Engineer: A lone tryptophan sits in the site on this target, a bacterial DUF4248 domain-containing protein. The binder is an antibody Fv, numbered sequentially along each chain.

Target: MKDEDKLKIEKKHAGGIYLSDLAQQYFPNSTSRSAVNQLHRWFLLNPQLTRRLQELYYRPRQRALTPLQYEAVIEFLGEPGC

Starting design: VH: QVQLQESGPGLVKPSETLSLTCTVSGFSDTDYADHWVRQAPGKGLEWLGVIPSEGDAFYNTPFTSRLTISVDTSKNQFSLKLSSVTAADTAVYYCARQHGMGFEHWGQGTLVTVSS VL: EIVLTQSPDFQSVTPKEKVTITCRASQSVVNQLHWYQQKPDQSPKLLIKHVSTLESGIPSRFSGSGSGTDFTLTINSLEAEDAATYYCQQTYDLPFTFGQGTKLEIK

The predicted pose of the binder on its target:
């Protein structure tokens, strides 16, 4: 594996949050899969957020959010309680 | 500034269909979600349903058989039809536009009275 | 359906005093709790979204707190113009619901 390929892999994972971890902060009594499904239903009810995520190249099967995608979710849905 | 205005008849006979239109102006967004909320005289707020700019409407459970919400994006309008009305449907009807999850913009409301 | 219960239903308050209105949810709504102000013969106005975020143009005397099932709207120093009915709203699950309202009047 060349250094440039390793750097691309590391950048792909750097600074992200797993979608399932964020979803369980909003739906703490749900399984990982159920929480992600519920979060996606909130996206359907929030067309501005959906558009913003599309502009940030979000894919529904994505396992981790980029920092910009995470910031967009927080902007429209608020910080989940901890 | 986004502005919403309800319009439609203020008086509707029992068993007929209540029909309202909300006209939205002062915006350029292509993606939005719009709501209908009503308030019976002296009572609290009751959520009726939502329609996203794309996709299907969602209705509050008691209204699923009588309520239709639709959007006409070419006219910047969305509408409400409530069939088989009774005196219990007498209320001020509001349209509202969502931003995030909050209802940031509201129309001024229109009183609809159901009476023979 | 998630029921929101506000307390008190009615409060008569002297200007400059601190006012606290509570909203209790029948199940956790996490952070999806919002507050509205409605003056007589006016539309509701969004004050606070997601528990504690003030809307633009809302005076800093308004604040929100809580999480899960128990939420509070606070007016730190009441002004005469704050006489209104206040509603909480949850957007955690469909159908969306409002509390029954809290009416504030000035003594």
């Amino acid at each position: 594996m060349k250094d440039e390929d390793k750097l691309k892999i590391e950048k792909k994972h750097a600074g992200g949050i797993y979608l399932s971890d964020l979803a369980q902060q909003y739906f703490p009594n749900s399984t990982s899969r159920s929480a992600v499904n519920q979060l996606h239903r909130w996206f359907l009810l929030n067309p501005q957020l959906t558009r913003r995520l599309q502009e940030l190249y979000y894919r529904p099967r994505q396992r981790a959010l980029t920092p910009l995608q995470y910031e967009a979710v927080i902007e429209f849905l608020g910080e989940p309680g901890c | 500034q986004v502005q919403l205005q309800e319009s439609g008849p203020g008086l509707v006979k029992p068993s007929e269909t209540l029909s309202l239109t909300c006209t939205v102006s002062g915006f350029s967004d292509t993606d939005y979600a719009d709501h209908w909320v009503r308030q019976a005289p002296g009572k609290g707020l009751e959520w009726l349903g939502v329609i996203p700019s794309e996709g299907d409407a969602f209705y509050n459970t008691p209204f699923t058989s009588r309520l239709t919400i639709s959007v006409d994006t070419s006219k910047n309008q969305f509408s409400l039809k409530l069939s088989s009305v009774t005196a219990a449907d007498t209320a001020v009807y509001y349209c509202a536009r969502q931003h995030g999850m909050g209802f940031e913009h509201w129309g001024q409301g229109t009183l609809v009275t159901v009476s023979s | 359906e998630i029921v929101l219960t506000q307390s008190p239903d009615f409060q008569s308050v002297t200007p400059k005093e601190k006012v606290t209105i509570t909203c209790r949810a029948s199940q956790s709504v996490v952070n999806q709790l919002h507050w509205y102000q409605q003056k007589p013969d006016q539309s509701p106005k969004l004050l606070i979204k997601h528990v504690s975020t003030l809307e633009s143009g809302i005076p800093s005397r308004f604040s929100g707190s809580g999480s899960g099932t128990d939420f509070t709207l606070t007016i730190n120093s009441l002004e005469a113009e704050d006489a209104a009915t206040y509603y909480c709203q949850q957007t955690y699950d469909l159908p969306f619901t409002f509390g029954q309202g809290t009416k504030l009047e000035i003594k």

Analyst: All structures here are modelled, so every effect on binding is a prediction, not a measurement. That tryptophan, target Trp42, lies against light-chain Gln32 and Tyr92, while the heavy chain reaches target Leu45 through Gln48, Arg51 and Leu77.

Engineer: What does heavy-chain D31W + light-chain Q32G do?

Analyst: The modelled interaction gets much weaker, with no reliable pose. Heavy-chain Asp31 loses the charge that pairs with target Arg51, and light-chain Gln32 loses the side chain that meets target Trp42 and Leu77. Either loss could matter.

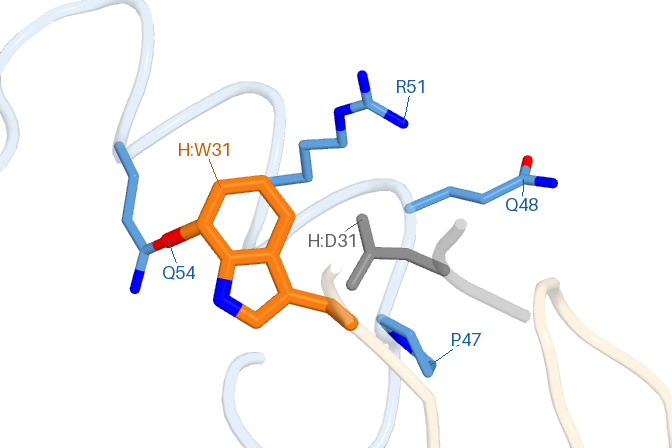
Heavy-chain D31W, old side chain gray and new orange, with target Pro47, Gln48 and Arg51 in blue. Only one of the repeated predictions is pictured each time, with dashes for its possible hydrogen bonds; the description keeps to bonds found in a majority of the models.

Engineer: And light-chain H50Q?

Analyst: It is predicted to impair binding severely. The histidine rests on target Leu77 and Gly78 and hydrogen-bonds to the Leu77 backbone. Glutamine can also hydrogen-bond, yet gives no dependable pose, suggesting that the ring's shape matters.

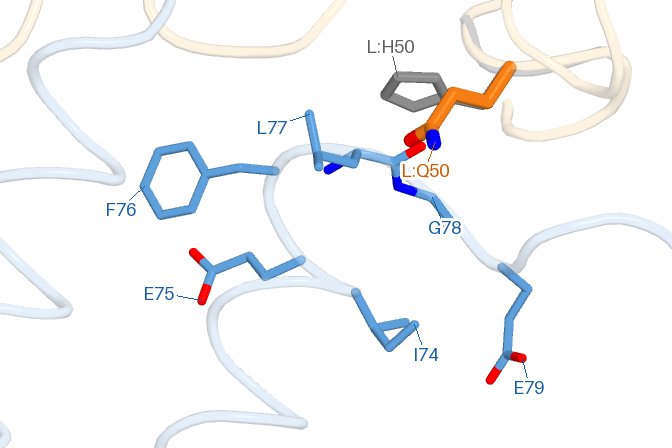
Light-chain H50Q overlaid on the baseline pose, near target Leu77 and Gly78.

Engineer: How about heavy-chain S53T + G100P?

Analyst: Predicted binding is far weaker, and placement is uncertain. The heavy-chain Gly100 backbone hydrogen-bonds to target Asn46, and proline, rigid and lacking an amide hydrogen, may disrupt that arrangement. Heavy-chain Ser53 only grazes target Pro47, though its edit may contribute.

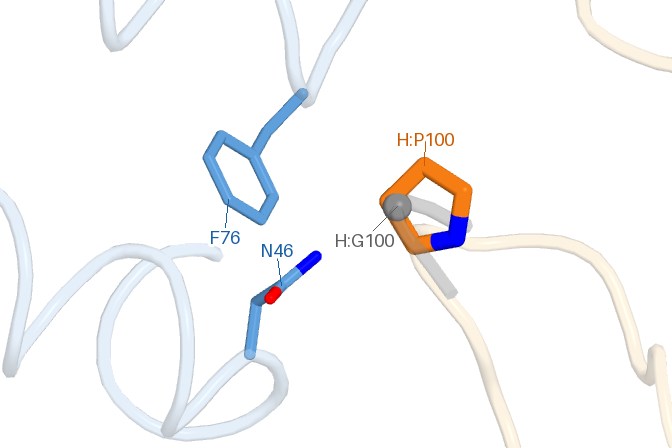
Heavy-chain G100P with target Asn46 and Phe76.

Engineer: What happens with light-chain Q32M + H50M?

Analyst: The modelled interaction weakens sharply, leaving no trustworthy pose. Both original residues hydrogen-bond to the target Leu77 backbone. Methionine offers nonpolar packing but probably cannot replace those bonds.

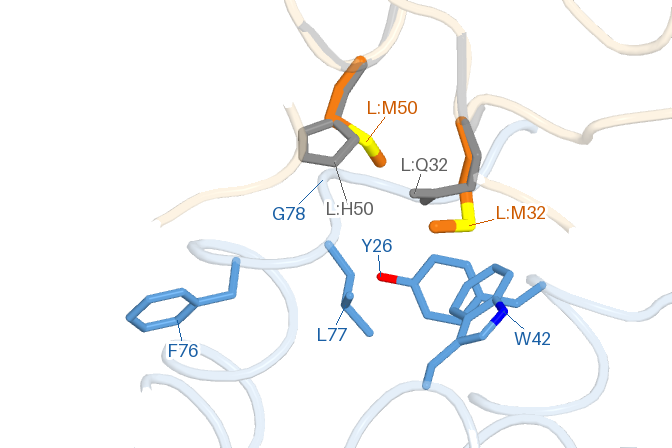
Light-chain Q32M + H50M overlaid on the baseline pose, near target Trp42 and Leu77.

Engineer: And heavy-chain M101L?

Analyst: This edit is predicted to impair binding greatly. The methionine lies against target Leu77, whereas the mutant cannot be placed reliably. Leucine is also hydrophobic, but its shorter, branched side chain may lack the reach or flexibility.

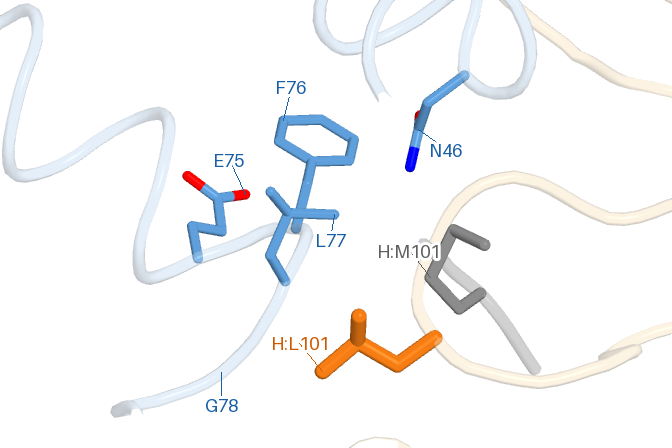
Heavy-chain M101L overlaid on the baseline pose, near target Phe76 and Leu77.

Engineer: What about heavy-chain S53T + light-chain V30T?

Analyst: The modelled interaction gets weaker. Light-chain Val30 sits against target Tyr26 and Pro28, which the more polar threonine only brushes. Heavy-chain position 53 loses its faint touch on target Pro47. A new contact between heavy-chain Tyr32 and target Gln48 apparently fails to compensate.

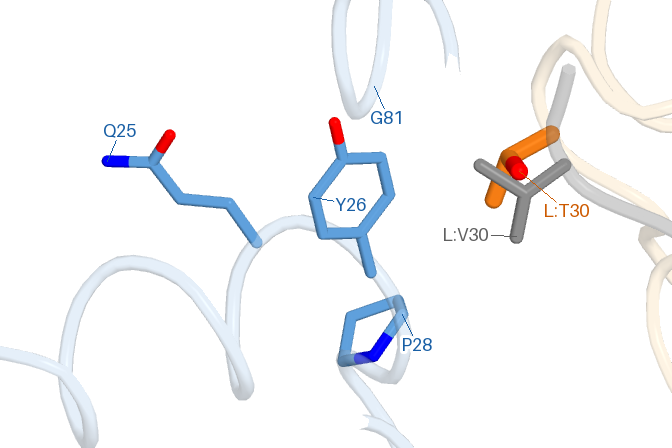
Light-chain V30T with target Tyr26, Pro28 and Gly81.

Engineer: How does heavy-chain G100R + light-chain Q32Y fare?

Analyst: Much weaker in the prediction, with no settled pose. The larger side chains may disturb the glycine's backbone bond to target Asn46 or the glutamine's bond to target Leu77, but their effects cannot be separated.

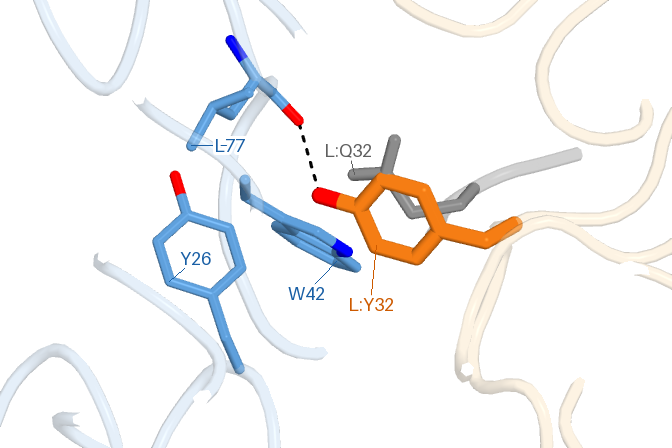
Light-chain Q32Y with target Tyr26, Trp42 and Leu77.

Engineer: And light-chain L94R?

Analyst: It is predicted to impair binding. The original leucine meets target Leu45, a nonpolar partner that probably suits a charged side chain poorly. The mutant's pose is too uncertain to confirm this.

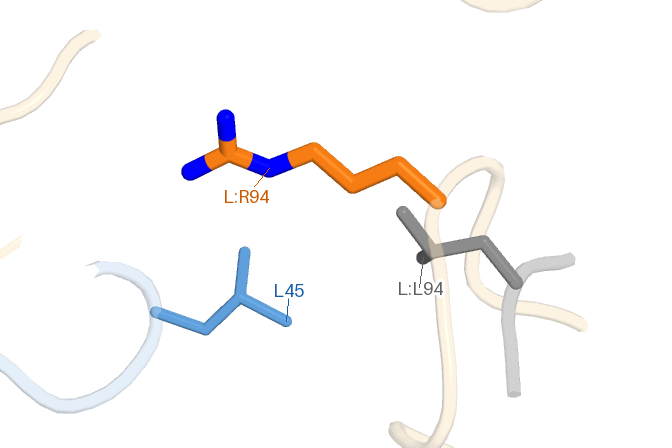
Light-chain L94R with target Leu45.

Engineer: What does heavy-chain P52N + light-chain Q32W give?

Analyst: A far weaker modelled interaction, without a credible pose. Heavy-chain Pro52 only skims target Leu44 and Pro47, but may shape its loop. The new tryptophan may be too bulky to reproduce the glutamine's fit at target Trp42 and Leu77.

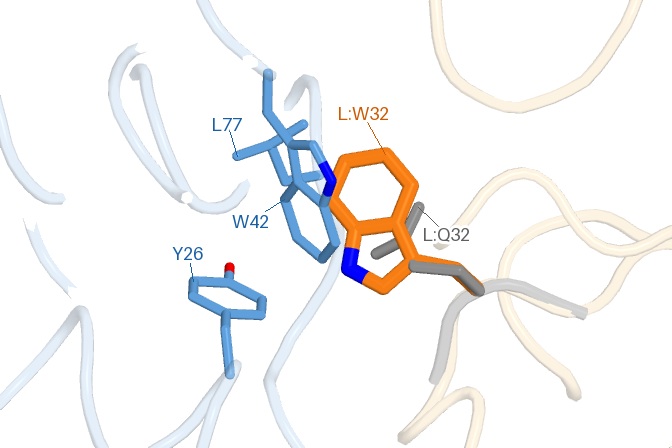
Light-chain Q32W overlaid on the baseline pose, near target Trp42 and Leu77.

Engineer: How about heavy-chain G100S?

Analyst: The modelled interaction gets stronger, and this mutant becomes the baseline. Serine rests against target Phe76. Neighbouring heavy-chain His99 takes over the backbone bond to target Asn46 and adds packing against Gln48, so the loop seems to gain contact while keeping its polar anchor.

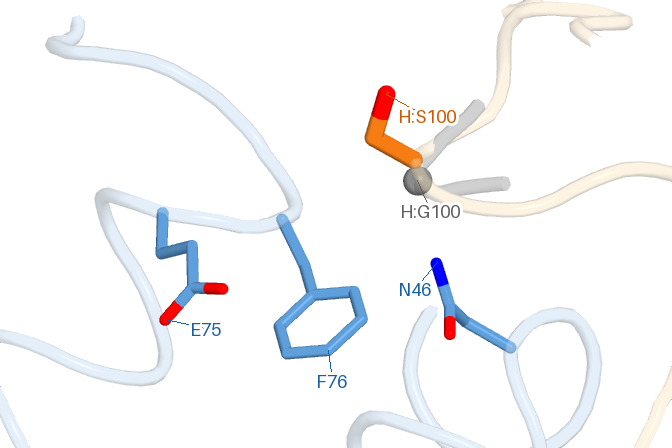
Heavy-chain G100S with target Asn46, Glu75 and Phe76.

Engineer: And heavy-chain Y32Q + light-chain T91W?

Analyst: The pair is predicted to impair binding. Before and after, the heavy-chain position only grazes target Pro47 and Gln48, and the light-chain position target Trp42. The cost may be indirect: despite gains elsewhere, heavy-chain His99 loses its newly acquired contacts, and light-chain Val30 its packing against target Tyr26.

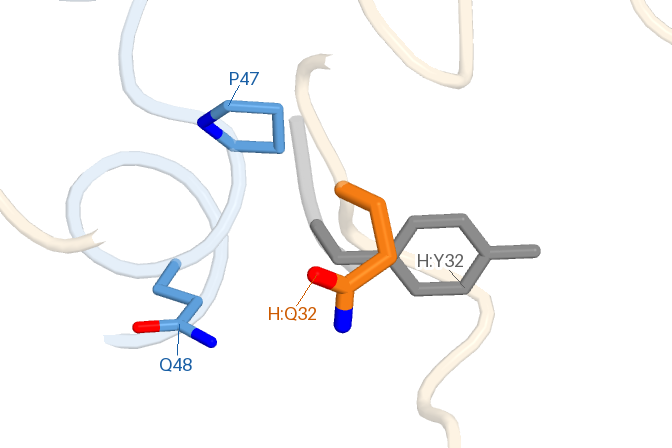
Heavy-chain Y32Q with target Pro47 and Gln48.

Engineer: What happens with heavy-chain S100W + light-chain F96Y?

Analyst: Predicted binding is about the same, so the baseline stays. Tryptophan meets target Phe76 as serine does, and light-chain position 96 still only brushes target Leu45. Bulk seems tolerated here, although some contacts disappear, including the bond from heavy-chain His99 to target Asn46.

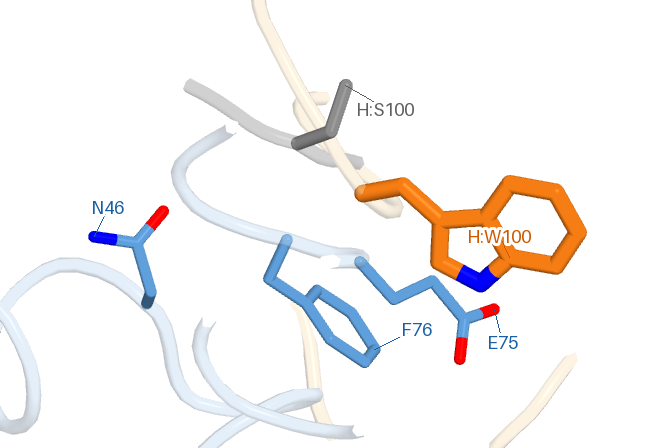
Heavy-chain S100W with target Asn46, Glu75 and Phe76.

Engineer: What about heavy-chain Y32L + light-chain V30D?

Analyst: The modelled interaction gets much weaker. The leucine skims target Pro47 but no longer Gln48. The aspartate keeps target Tyr26, loses Pro28 and hydrogen-bonds to the Gly81 backbone. With packing also gained elsewhere, contacts don't explain the drop; partly burying a charge might.

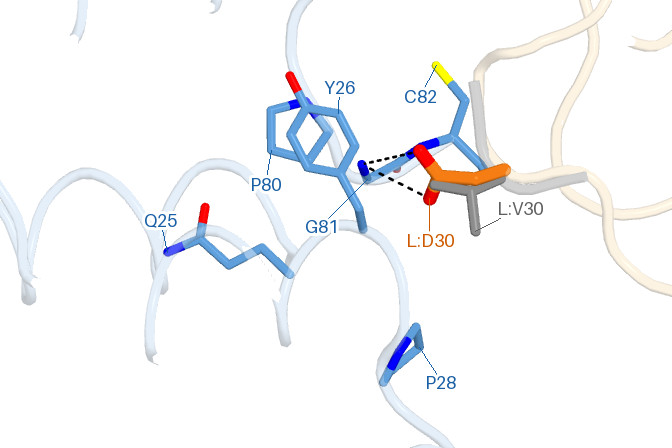
Light-chain V30D with target Tyr26, Pro28 and Gly81.

Engineer: And heavy-chain H99G?

Analyst: Predicted binding is essentially unchanged, and the edit is not kept. Histidine hydrogen-bonds to target Asn46 and Gln48 and leans on Gln48 and Phe76, while glycine hardly reaches Asn46. Why those losses cost so little is unclear.

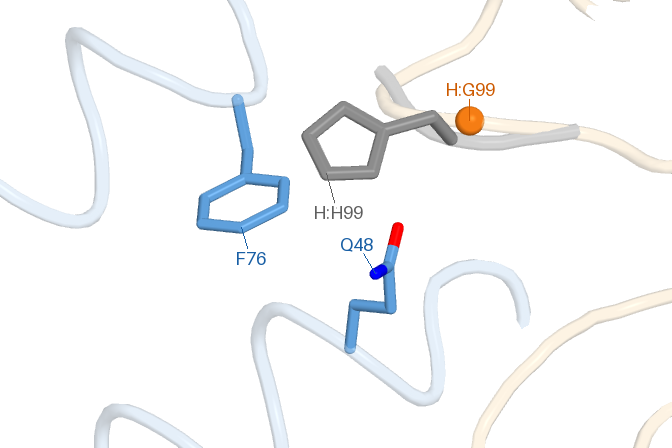
Heavy-chain H99G with target Gln48 and Phe76.

Engineer: How does heavy-chain Y32F + A33S fare?

Analyst: It is predicted to improve binding, and both edits join the baseline. Where alanine lies against target Pro47, serine hydrogen-bonds to the target Leu45 backbone. Phenylalanine stays peripheral, and heavy-chain Asp31 gains packing against target Gln48. The new bond plausibly helps, but neither edit is tested alone.

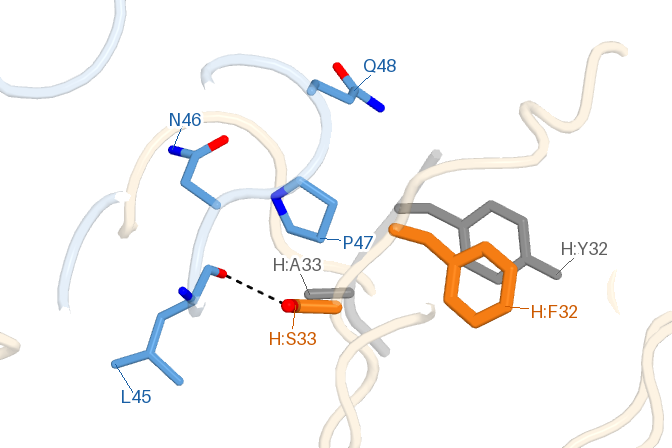
Heavy-chain Y32F + A33S with target Leu45, Pro47 and Gln48.

Engineer: What does heavy-chain Q98S + light-chain N31Y do?

Analyst: It greatly weakens the modelled interaction and leaves the pose unresolved. Heavy-chain Gln98 hydrogen-bonds to the target backbone at Leu45, and light-chain Asn31 does so at Leu77, Gly78 and Glu79. Serine may be too short, and tyrosine too large, to preserve those bonds.

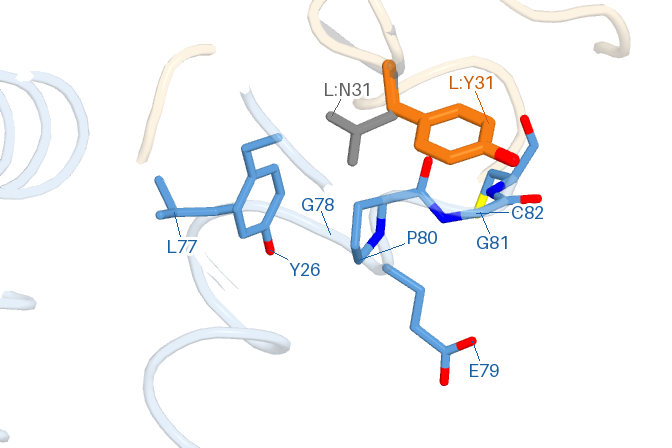
Light-chain N31Y overlaid on the baseline pose, near target Leu77, Gly78 and Glu79.

Engineer: And heavy-chain F58E + light-chain L94M?

Analyst: The modelled interaction gets stronger, so both are kept. Light-chain Leu94 only grazes target Leu45 in this baseline, whereas methionine settles against it, joined by heavy-chain Val50 and Met101. This may outweigh lost packing between heavy-chain His99 and target Gln48, and a lost bond between light-chain Tyr92 and target Trp42. Heavy-chain position 58 has no lasting target contact either way, but could act indirectly.

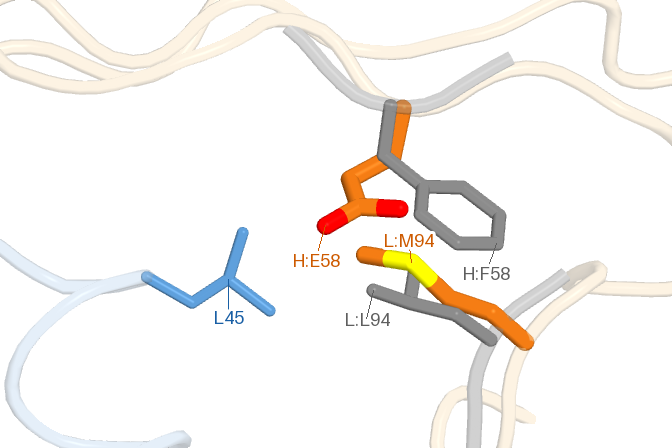
Heavy-chain F58E + light-chain L94M with target Leu45.

Engineer: Which design comes out best?

Analyst: The one carrying heavy-chain Y32F + A33S + F58E + G100S and light-chain L94M. Its interface is confidently modelled, and its predicted binding is far stronger than the starting design's.

Final design: VH: QVQLQESGPGLVKPSETLSLTCTVSGFSDTDFSDHWVRQAPGKGLEWLGVIPSEGDAEYNTPFTSRLTISVDTSKNQFSLKLSSVTAADTAVYYCARQHSMGFEHWGQGTLVTVSS VL: EIVLTQSPDFQSVTPKEKVTITCRASQSVVNQLHWYQQKPDQSPKLLIKHVSTLESGIPSRFSGSGSGTDFTLTINSLEAEDAATYYCQQTYDMPFTFGQGTKLEIK

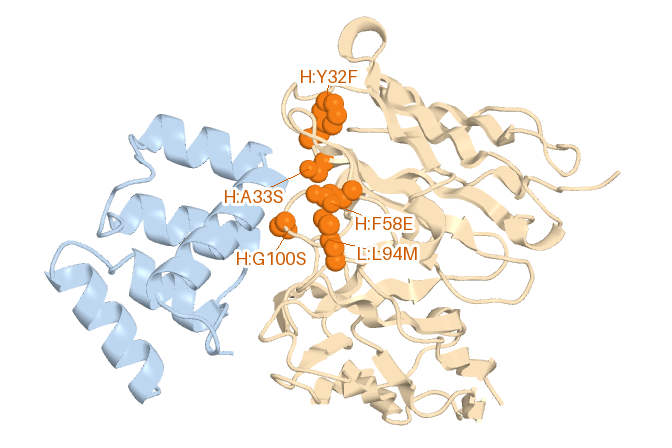
The final complex, target pale blue and binder pale orange, with side chains that differ from the start as orange spheres.

Engineer: So what does this target want?

Analyst: The predictions favor well-fitted polar side chains along its backbone: light-chain Asn31, Gln32 and His50 around target Leu77, and heavy-chain Ser33 and Gln98 at target Leu45. Heavy-chain Thr30 and acidic Asp31 hold target Arg51.

For packing, they favor flexible methionines at heavy-chain 101 and light-chain 94 around target Leu45, aromatic light-chain Tyr92 against target Trp42, and nonpolar light-chain Val30 against target Tyr26. Serine suffices at heavy-chain 100, beside target Phe76, while the heavy-chain His99 side chain seems dispensable.

They disfavor even the modest swaps light-chain H50Q and heavy-chain M101L, as well as arginine at light-chain 94. Less certainly, because the evidence comes from paired edits, they argue against proline or arginine at heavy-chain 100, polar residues at light-chain 30, and replacing light-chain Gln32.